Researcher: An aspartate on a helix of the target, a copper chaperone from Halopelagius, sits against the starting antibody's CDR-H2 loop, amid a largely acidic surface.

The target sequence is: MAEENARFALRAVKSEDEVEDVEHELSNARGVVAVDIDPESGAADVRYDDDEIGEEQIRGAFQDMGYEVS

The starting antibody Fv is: VH: QVQLVESGGGVVQPGRSLRLSCAASGFTFSKYSMHWVRQAPGKGLEWVALIRYSGSLKYYSDSVKGRFTISRDNSKNTLYLQLKSLRPDDTAVYYCVGARYDRSKGYNVHWGQGTLVTVSS VL: DIQMTQSPSSLSASIGDRVTITCRASRHIKNALNWYQHKPGRAPKLLIYEISNLKAGVPSRFSGSGSGTDFTFTISSLQPEDFATYYCQQDDIFTSAFGGGTKVDIK

Here is the predicted structure of the unmutated complex.
Amino acid sequence: MAEENARFALRAVKSEDEVEDVEHELSNARGVVAVDIDPESGAADVRYDDDEIGEEQIRGAFQDMGYEVS
Amino acid sequence: QVQLVESGGGVVQPGRSLRLSCAASGFTFSKYSMHWVRQAPGKGLEWVALIRYSGSLKYYSDSVKGRFTISRDNSKNTLYLQLKSLRPDDTAVYYCVGARYDRSKGYNVHWGQGTLVTVSS
Amino acid sequence: DIQMTQSPSSLSASIGDRVTITCRASRHIKNALNWYQHKPGRAPKLLIYEISNLKAGVPSRFSGSGSGTDFTFTISSLQPEDFATYYCQQDDIFTSAFGGGTKVDIK
Repeated sequence: MAEENARFALRAVKSEDEVEDVEHELSNARGVVAVDIDPESGAADVRYDDDEIGEEQIRGAFQDMGYEVS
Repeated sequence: QVQLVESGGGVVQPGRSLRLSCAASGFTFSKYSMHWVRQAPGKGLEWVALIRYSGSLKYYSDSVKGRFTISRDNSKNTLYLQLKSLRPDDTAVYYCVGARYDRSKGYNVHWGQGTLVTVSS
Repeated sequence: DIQMTQSPSSLSASIGDRVTITCRASRHIKNALNWYQHKPGRAPKLLIYEISNLKAGVPSRFSGSGSGTDFTFTISSLQPEDFATYYCQQDDIFTSAFGGGTKVDIK
């Protein structure tokens, strides 16, 4: 396992319940080790196995769920 | 109530194309990840492709990659599968499947009844 | 490209028996592991999602467990209506894969 960390700044903030649903769904994805999203600041920390998935796929998943990502 | 109705199946010769459609009703289509799953005669279930909520993310099984294209039109509540360069081993019943996780309601899955595609010379 | 290896491919059991089906993933997977029941002429029915969560309305005789690569589905006391083929499925936002299925015949 080649663990990497990525930090994302999420915009278009959603309710705490919606953030928890996003954390749940992404945390269950193959290659994703851990997801922590601060619903107040929009800071998202993702630990992942870069042999399984890449940072751009994680960014794409957030965008598909309706976030603006910087 | 919830319905997923597939159409567009039929008998075709190898090398030809088909387009499958799946009409959805009774649920908020745009909030569901949509999939195609097939079952060849006498065989098990085989995942074919998925498309995420907005349609921007698409993933395919290795067996169809490069030949099949999944798409969706959220304004029409319709899922599509374009099947090109068909082979006899693409013969199967093709199911439309919608899936959504919601913390309050759990994992929700809806299945259609399938449409038969037969590829034979 | 996750392969799900399910065993056995078929079994016969009597009413009241405990039935156990296993599923092994070719790579570590997270909690997105489902179990389906499929009867001829019907759409597949989701019984269990995320390894061990029973869908509403599914009898408590069905259960699931496991982690990592090894997963188990159990029917604690087989009933006549449980004659079916059962599938495990890995299913997340990037990919999906089904096991080969287990046909359960009632003796």

Numbering runs sequentially along each chain. How does this design sit on the target?

Modeller: Every structure and effect on binding here is computed from a prediction of the interface, and none is measured. That aspartate is target Asp64. The heavy chain meets it and a helix bearing Asp21, His24 and Glu25, while the light chain covers the loop around target Ala29 and Arg30. Each variant is built on the running best and compared with it.

Researcher: Is binding lost with heavy Y53W + light F94Y?

Modeller: Yes, predicted binding declines sharply. Heavy Tyr53 hydrogen-bonds to target Glu25 and rests against Asp64 and Met65, while light Phe94 lies among target Ala29, Ile53, Gln57 and Ala61. The variant has no reliable modelled placement. Extra bulk at heavy 53 or a hydroxyl in a mostly nonpolar patch could be responsible, but the two cannot be separated.

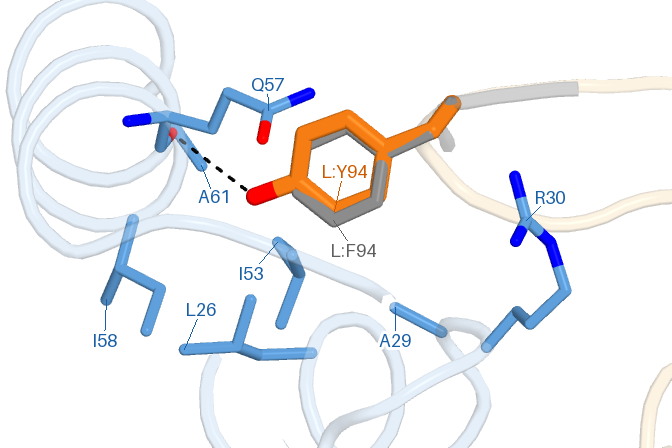
Light F94Y is shown near target Ala29, Ile53, Gln57 and Ala61, with the old side chain gray, the new one orange and target residues blue. The close-ups each come from a single predicted structure, whose polar contacts are dashed; a bond that most other predictions lack is treated as absent in the text.

Researcher: What is your best estimate of whether heavy G55A strengthens, weakens or preserves binding?

Modeller: It weakens it greatly, by this estimate. Heavy Gly55 only grazes target Asp64, yet with alanine the antibody finds no dependable position. Glycine allows backbone angles that other residues resist, so CDR-H2 may need it to make its turn.

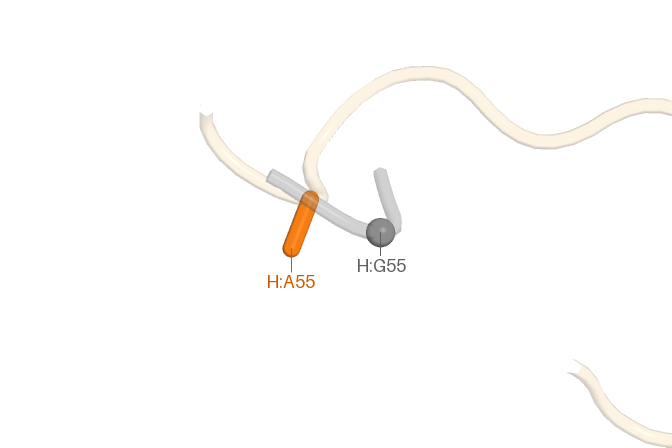
Heavy G55A is shown, with no target residue close enough to draw.

Researcher: Is heavy Y101W + light D91L an upgrade or a downgrade?

Modeller: A predicted upgrade, and it becomes the running best. In CDR-H3, heavy Tyr101 leans on target His24, and the larger tryptophan reaches Asp21 too. Heavy Arg103 also gains a salt bridge to target Asp17. Light 91 has no steady target contact as either residue. Broader ring coverage or the removal of a negative charge may help, but neither substitution is isolated.

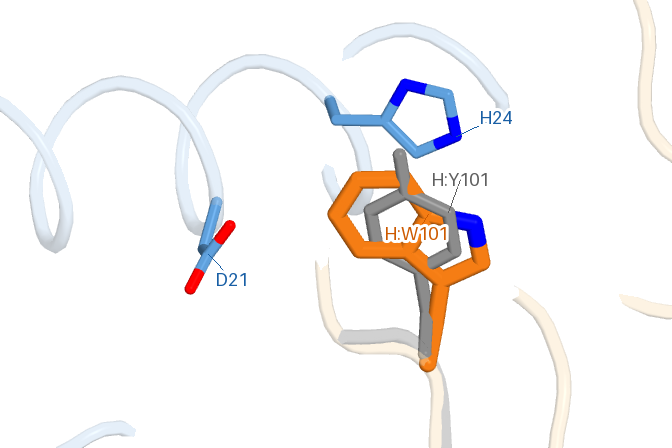
Heavy Y101W is shown beside target Asp21 and His24.

Researcher: Does heavy L57T retain, exceed or fall short of the binding of the running best?

Modeller: It falls short in the prediction. Heavy Leu57 in CDR-H2 lies across target Gly60, Ala61 and Asp64. Threonine gives up that packing for hydrogen bonds to Asp64. Glycine and alanine leave the helix surface open, and covering it with a nonpolar side chain seems worth more than the added bonds.

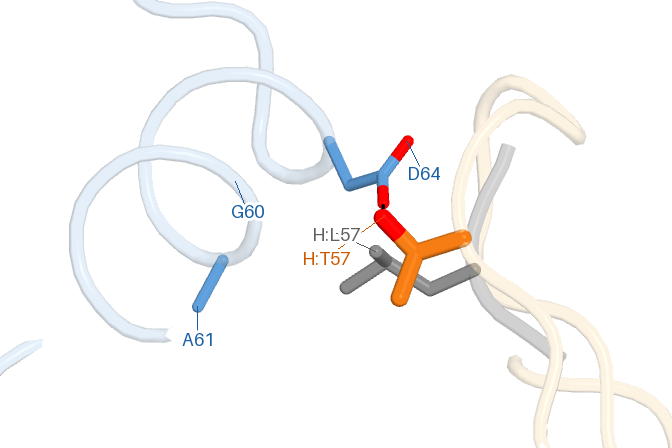
Heavy L57T is shown with target Gly60, Ala61 and Asp64.

Researcher: Is the interaction likely to be reinforced by light E50L?

Modeller: No, it is predicted to be undermined. Light Glu50 in CDR-L2 hydrogen-bonds to target His24 and Asn28, whereas leucine hardly reaches either. This spot appears to need a polar partner.

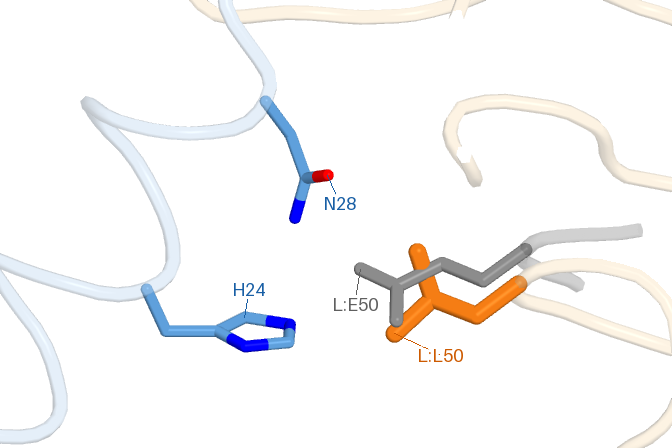
Light E50L is shown next to target His24 and Asn28.

Researcher: Say whether heavy D102H hurts or helps binding.

Modeller: It helps, as modelled, and is carried forward. Neither residue holds a steady contact with the target, so direct contacts do not explain the gain. In the starting design heavy Asp102 lies near target Asp21, which suggests that removing its charge eases repulsion from the acidic helix.

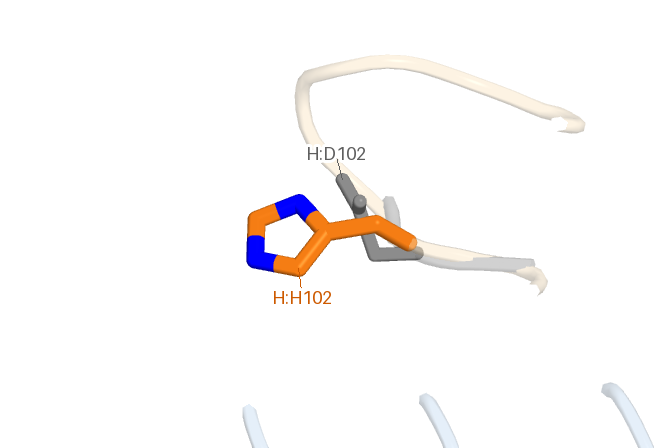
Heavy D102H is shown, with no target residue near enough to appear.

Researcher: Does light I93D cost the antibody any binding?

Modeller: Yes, predicted binding drops steeply. Light Ile93 in CDR-L3 nestles against target Glu25, Leu26 and Ala61, and with aspartate no trustworthy arrangement emerges. Burying a carboxylate among nonpolar groups, right beside a glutamate, is probably costly.

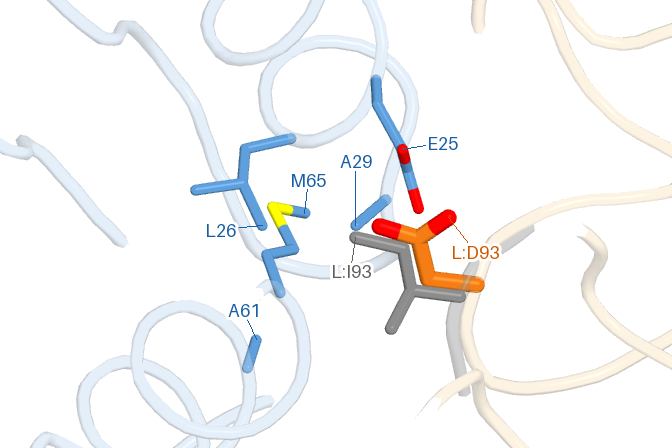
Light I93D is shown among target Glu25, Leu26, Ala29, Ala61 and Met65.

Researcher: By your best estimate, does heavy Y53K + W101S strengthen, weaken or preserve binding?

Modeller: It weakens it severely, by this estimate. Heavy Lys53 forms a salt bridge with target Glu25 but loses the tyrosine's packing against Asp64 and Met65. Heavy Ser101 hydrogen-bonds to target His24 without the tryptophan's coverage of it and Asp21, and heavy Arg103 lets go of target Asp17. The new polar bonds apparently cannot replace the rings, though each substitution's share is unknown.

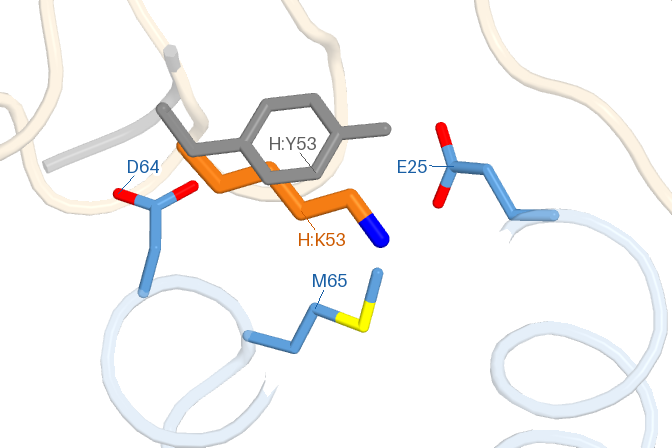
Heavy Y53K is shown with target Glu25, Asp64 and Met65.

Researcher: Would heavy R103A be an upgrade or a downgrade?

Modeller: A predicted downgrade. Heavy Arg103 lies along target Asp17 and Asp21 and forms a salt bridge with Asp17. Alanine keeps only the backbone hydrogen bond to Asp21. A long, positive side chain seems well matched to this acidic stretch.

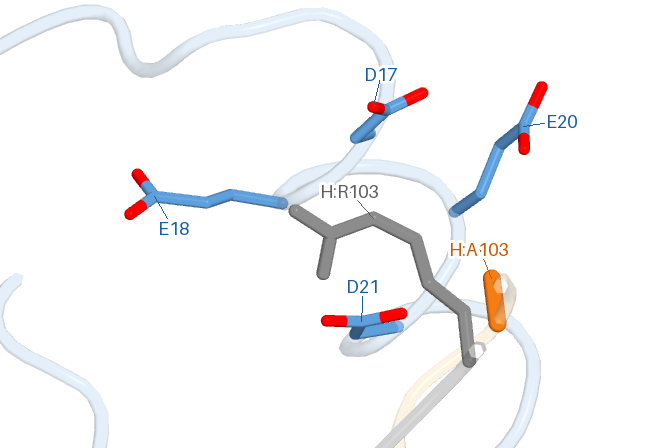
Heavy R103A is shown facing target Asp17, Glu18, Glu20 and Asp21.

Researcher: Does heavy R52H match, exceed or fall short of the running best?

Modeller: Its computed binding falls far short. Heavy Arg52 in CDR-H2 forms salt bridges with target Glu25 and Asp64. Histidine loses these, instead hydrogen-bonding to Asp64 and touching it and Met65. Heavy Ser56 gains bonds to Asp64, while heavy Tyr53 stops packing against it. The rigid, polar ring may fit poorly here, but the contacts do not settle the cause.

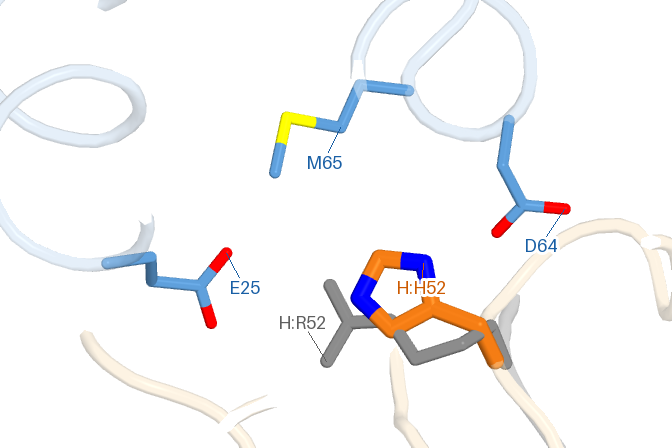
Heavy R52H is shown near target Glu25, Asp64 and Met65.

Researcher: Is heavy L57R likely to reinforce the interaction?

Modeller: No, the prediction has it badly undermined. Arginine still touches target Gly60 and Asp64 and adds a hydrogen bond to Gln63, but it leaves Ala61. Light Ile93 also slips off target Leu26 and Ala61. As with threonine, a polar bond seems a poor trade for leucine's fit over Ala61.

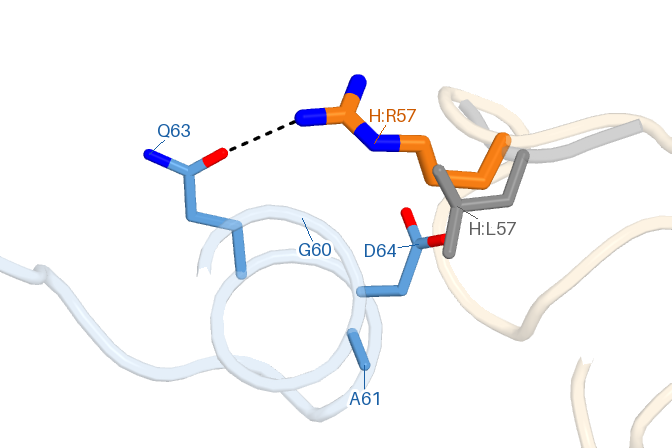
Heavy L57R is shown alongside target Gly60, Ala61, Gln63 and Asp64.

Researcher: Does light D92E hurt or help?

Modeller: Neither; predicted binding is about the same, and the running best keeps aspartate. Light Asp92 in CDR-L3 touches target Ala29 and hydrogen-bonds to the backbone of Arg30. Glutamate does both and also rests against Arg30, while some contacts elsewhere lapse, including the salt bridge from light Arg27 to target Glu52. Either carboxylate appears to serve.

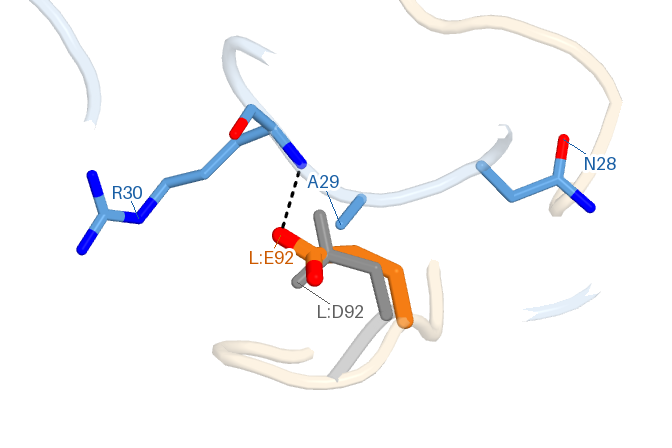
Light D92E is shown with target Asn28, Ala29 and Arg30.

Researcher: Is binding lost with heavy R52L?

Modeller: No, it is predicted to improve, and this becomes the running best. Leucine gives up the salt bridges to target Glu25 and Asp64 but stays against Asp64. Heavy Ser54 now presses on that aspartate, and heavy Gly55 and Ser56 gain backbone hydrogen bonds to it, although heavy Tyr53 and Leu57 no longer pack there. A compact nonpolar residue may let the loop close around Asp64. Histidine loses the same salt bridges, so their loss alone cannot explain either outcome.

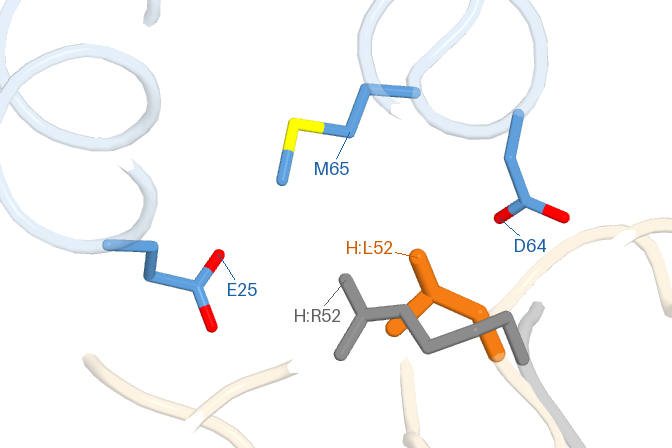
Heavy R52L is shown with target Glu25, Asp64 and Met65.

Researcher: What do you estimate for heavy Y53P + R103W: stronger, weaker or preserved binding?

Modeller: Weaker, by this estimate. Heavy Pro53 only brushes target Asp64, losing the tyrosine's hydrogen bonds to Glu25 and Asp64 and its contact with Met65. Heavy Trp103 covers target Asp17, Glu20 and Asp21 but cannot make the salt bridge that arginine now forms with Asp21. Either loss could matter, and a new salt bridge from heavy Lys31 to target Glu18 does not make up the difference.

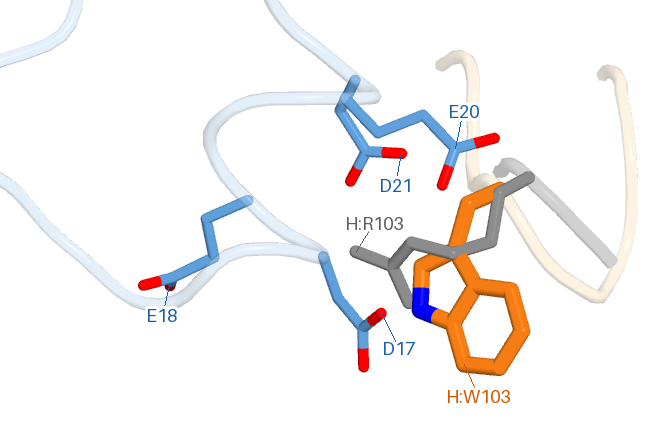
Heavy R103W is shown against target Asp17, Glu18, Glu20 and Asp21.

Researcher: For binding, is light D92S an upgrade or a downgrade?

Modeller: A downgrade, as computed. Serine scarcely reaches target Asn28 and Ala29 and loses the aspartate's hydrogen bond to the Arg30 backbone. Neighbouring light Ile93 also loses target Ala29 and Met65. Since glutamate keeps that bond and is tolerated, a carboxylate able to reach the backbone probably steadies this loop.

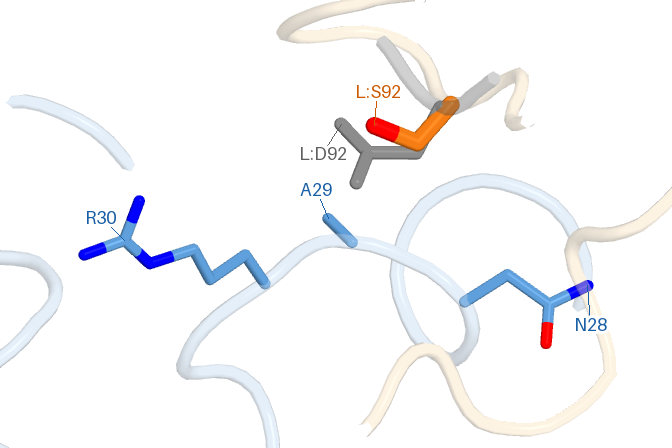
Light D92S is shown beside target Asn28, Ala29 and Arg30.

Researcher: Does light R27K + F94V retain, exceed or fall short of the binding of the running best?

Modeller: It is predicted to fall short. In CDR-L1, light Lys27 preserves the arginine's salt bridge to target Glu52. Light Val94 touches target Ala29 and Arg30 but no longer reaches Leu26, Ile53 or Ala61 as phenylalanine does. That lost nonpolar packing is the likelier cause, although the substitutions come together.

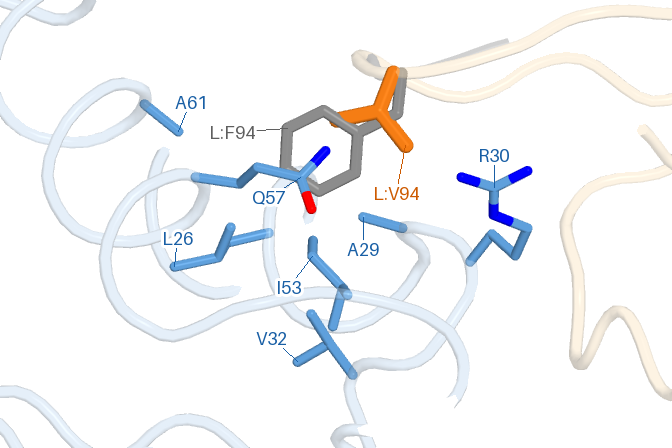
Light F94V is shown with target Leu26, Ala29, Arg30, Ile53 and Ala61.

Researcher: Which design comes out best overall?

Modeller: The one carrying heavy R52L + Y101W + D102H and light D91L. Its interface is confidently modelled, and its predicted binding is far better than the starting design's.

Its sequences are: VH: QVQLVESGGGVVQPGRSLRLSCAASGFTFSKYSMHWVRQAPGKGLEWVALILYSGSLKYYSDSVKGRFTISRDNSKNTLYLQLKSLRPDDTAVYYCVGARWHRSKGYNVHWGQGTLVTVSS VL: DIQMTQSPSSLSASIGDRVTITCRASRHIKNALNWYQHKPGRAPKLLIYEISNLKAGVPSRFSGSGSGTDFTFTISSLQPEDFATYYCQQLDIFTSAFGGGTKVDIK

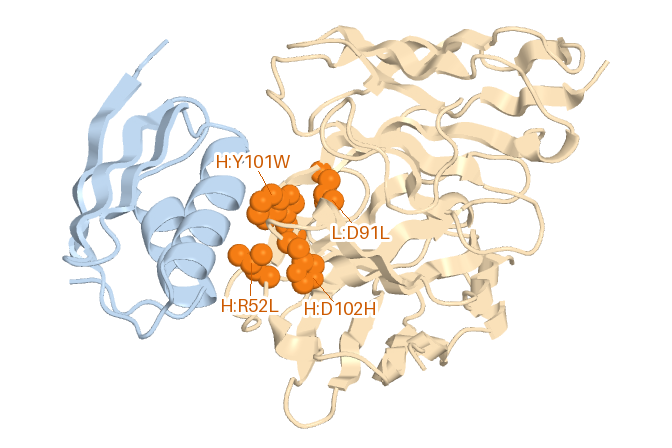
The final complex is shown with the target pale blue, the binder pale orange and side chains that differ from the start as orange spheres.

Researcher: What does this target want from a binder?

Modeller: The predictions favor a CDR-H2 that cradles target Asp64 with hydrogen bonds from its backbone and from heavy Ser54 and Ser56, with leucine at heavy 52 and glycine at heavy 55. They favor nonpolar side chains at heavy 57 and light 93, over the patch formed by target Leu26, Ala29, Gly60 and Ala61. Heavy Tyr53, heavy Trp101 and light Phe94 supply aromatic coverage, though the evidence for each comes from paired substitutions.

Charged groups are favored where they have specific partners: heavy Arg103 at target Asp17 and Asp21, light Glu50 at target His24 and Asn28, and a carboxylate at light 92 for the target Arg30 backbone. Light Lys30 also bonds to the target's backbone, but no variant tests it.

The predictions argue against aspartate at heavy 102 or light 93, histidine at heavy 52, and trading close packing for extra polar bonds. Even on this acidic target, a positive charge is not automatically favored.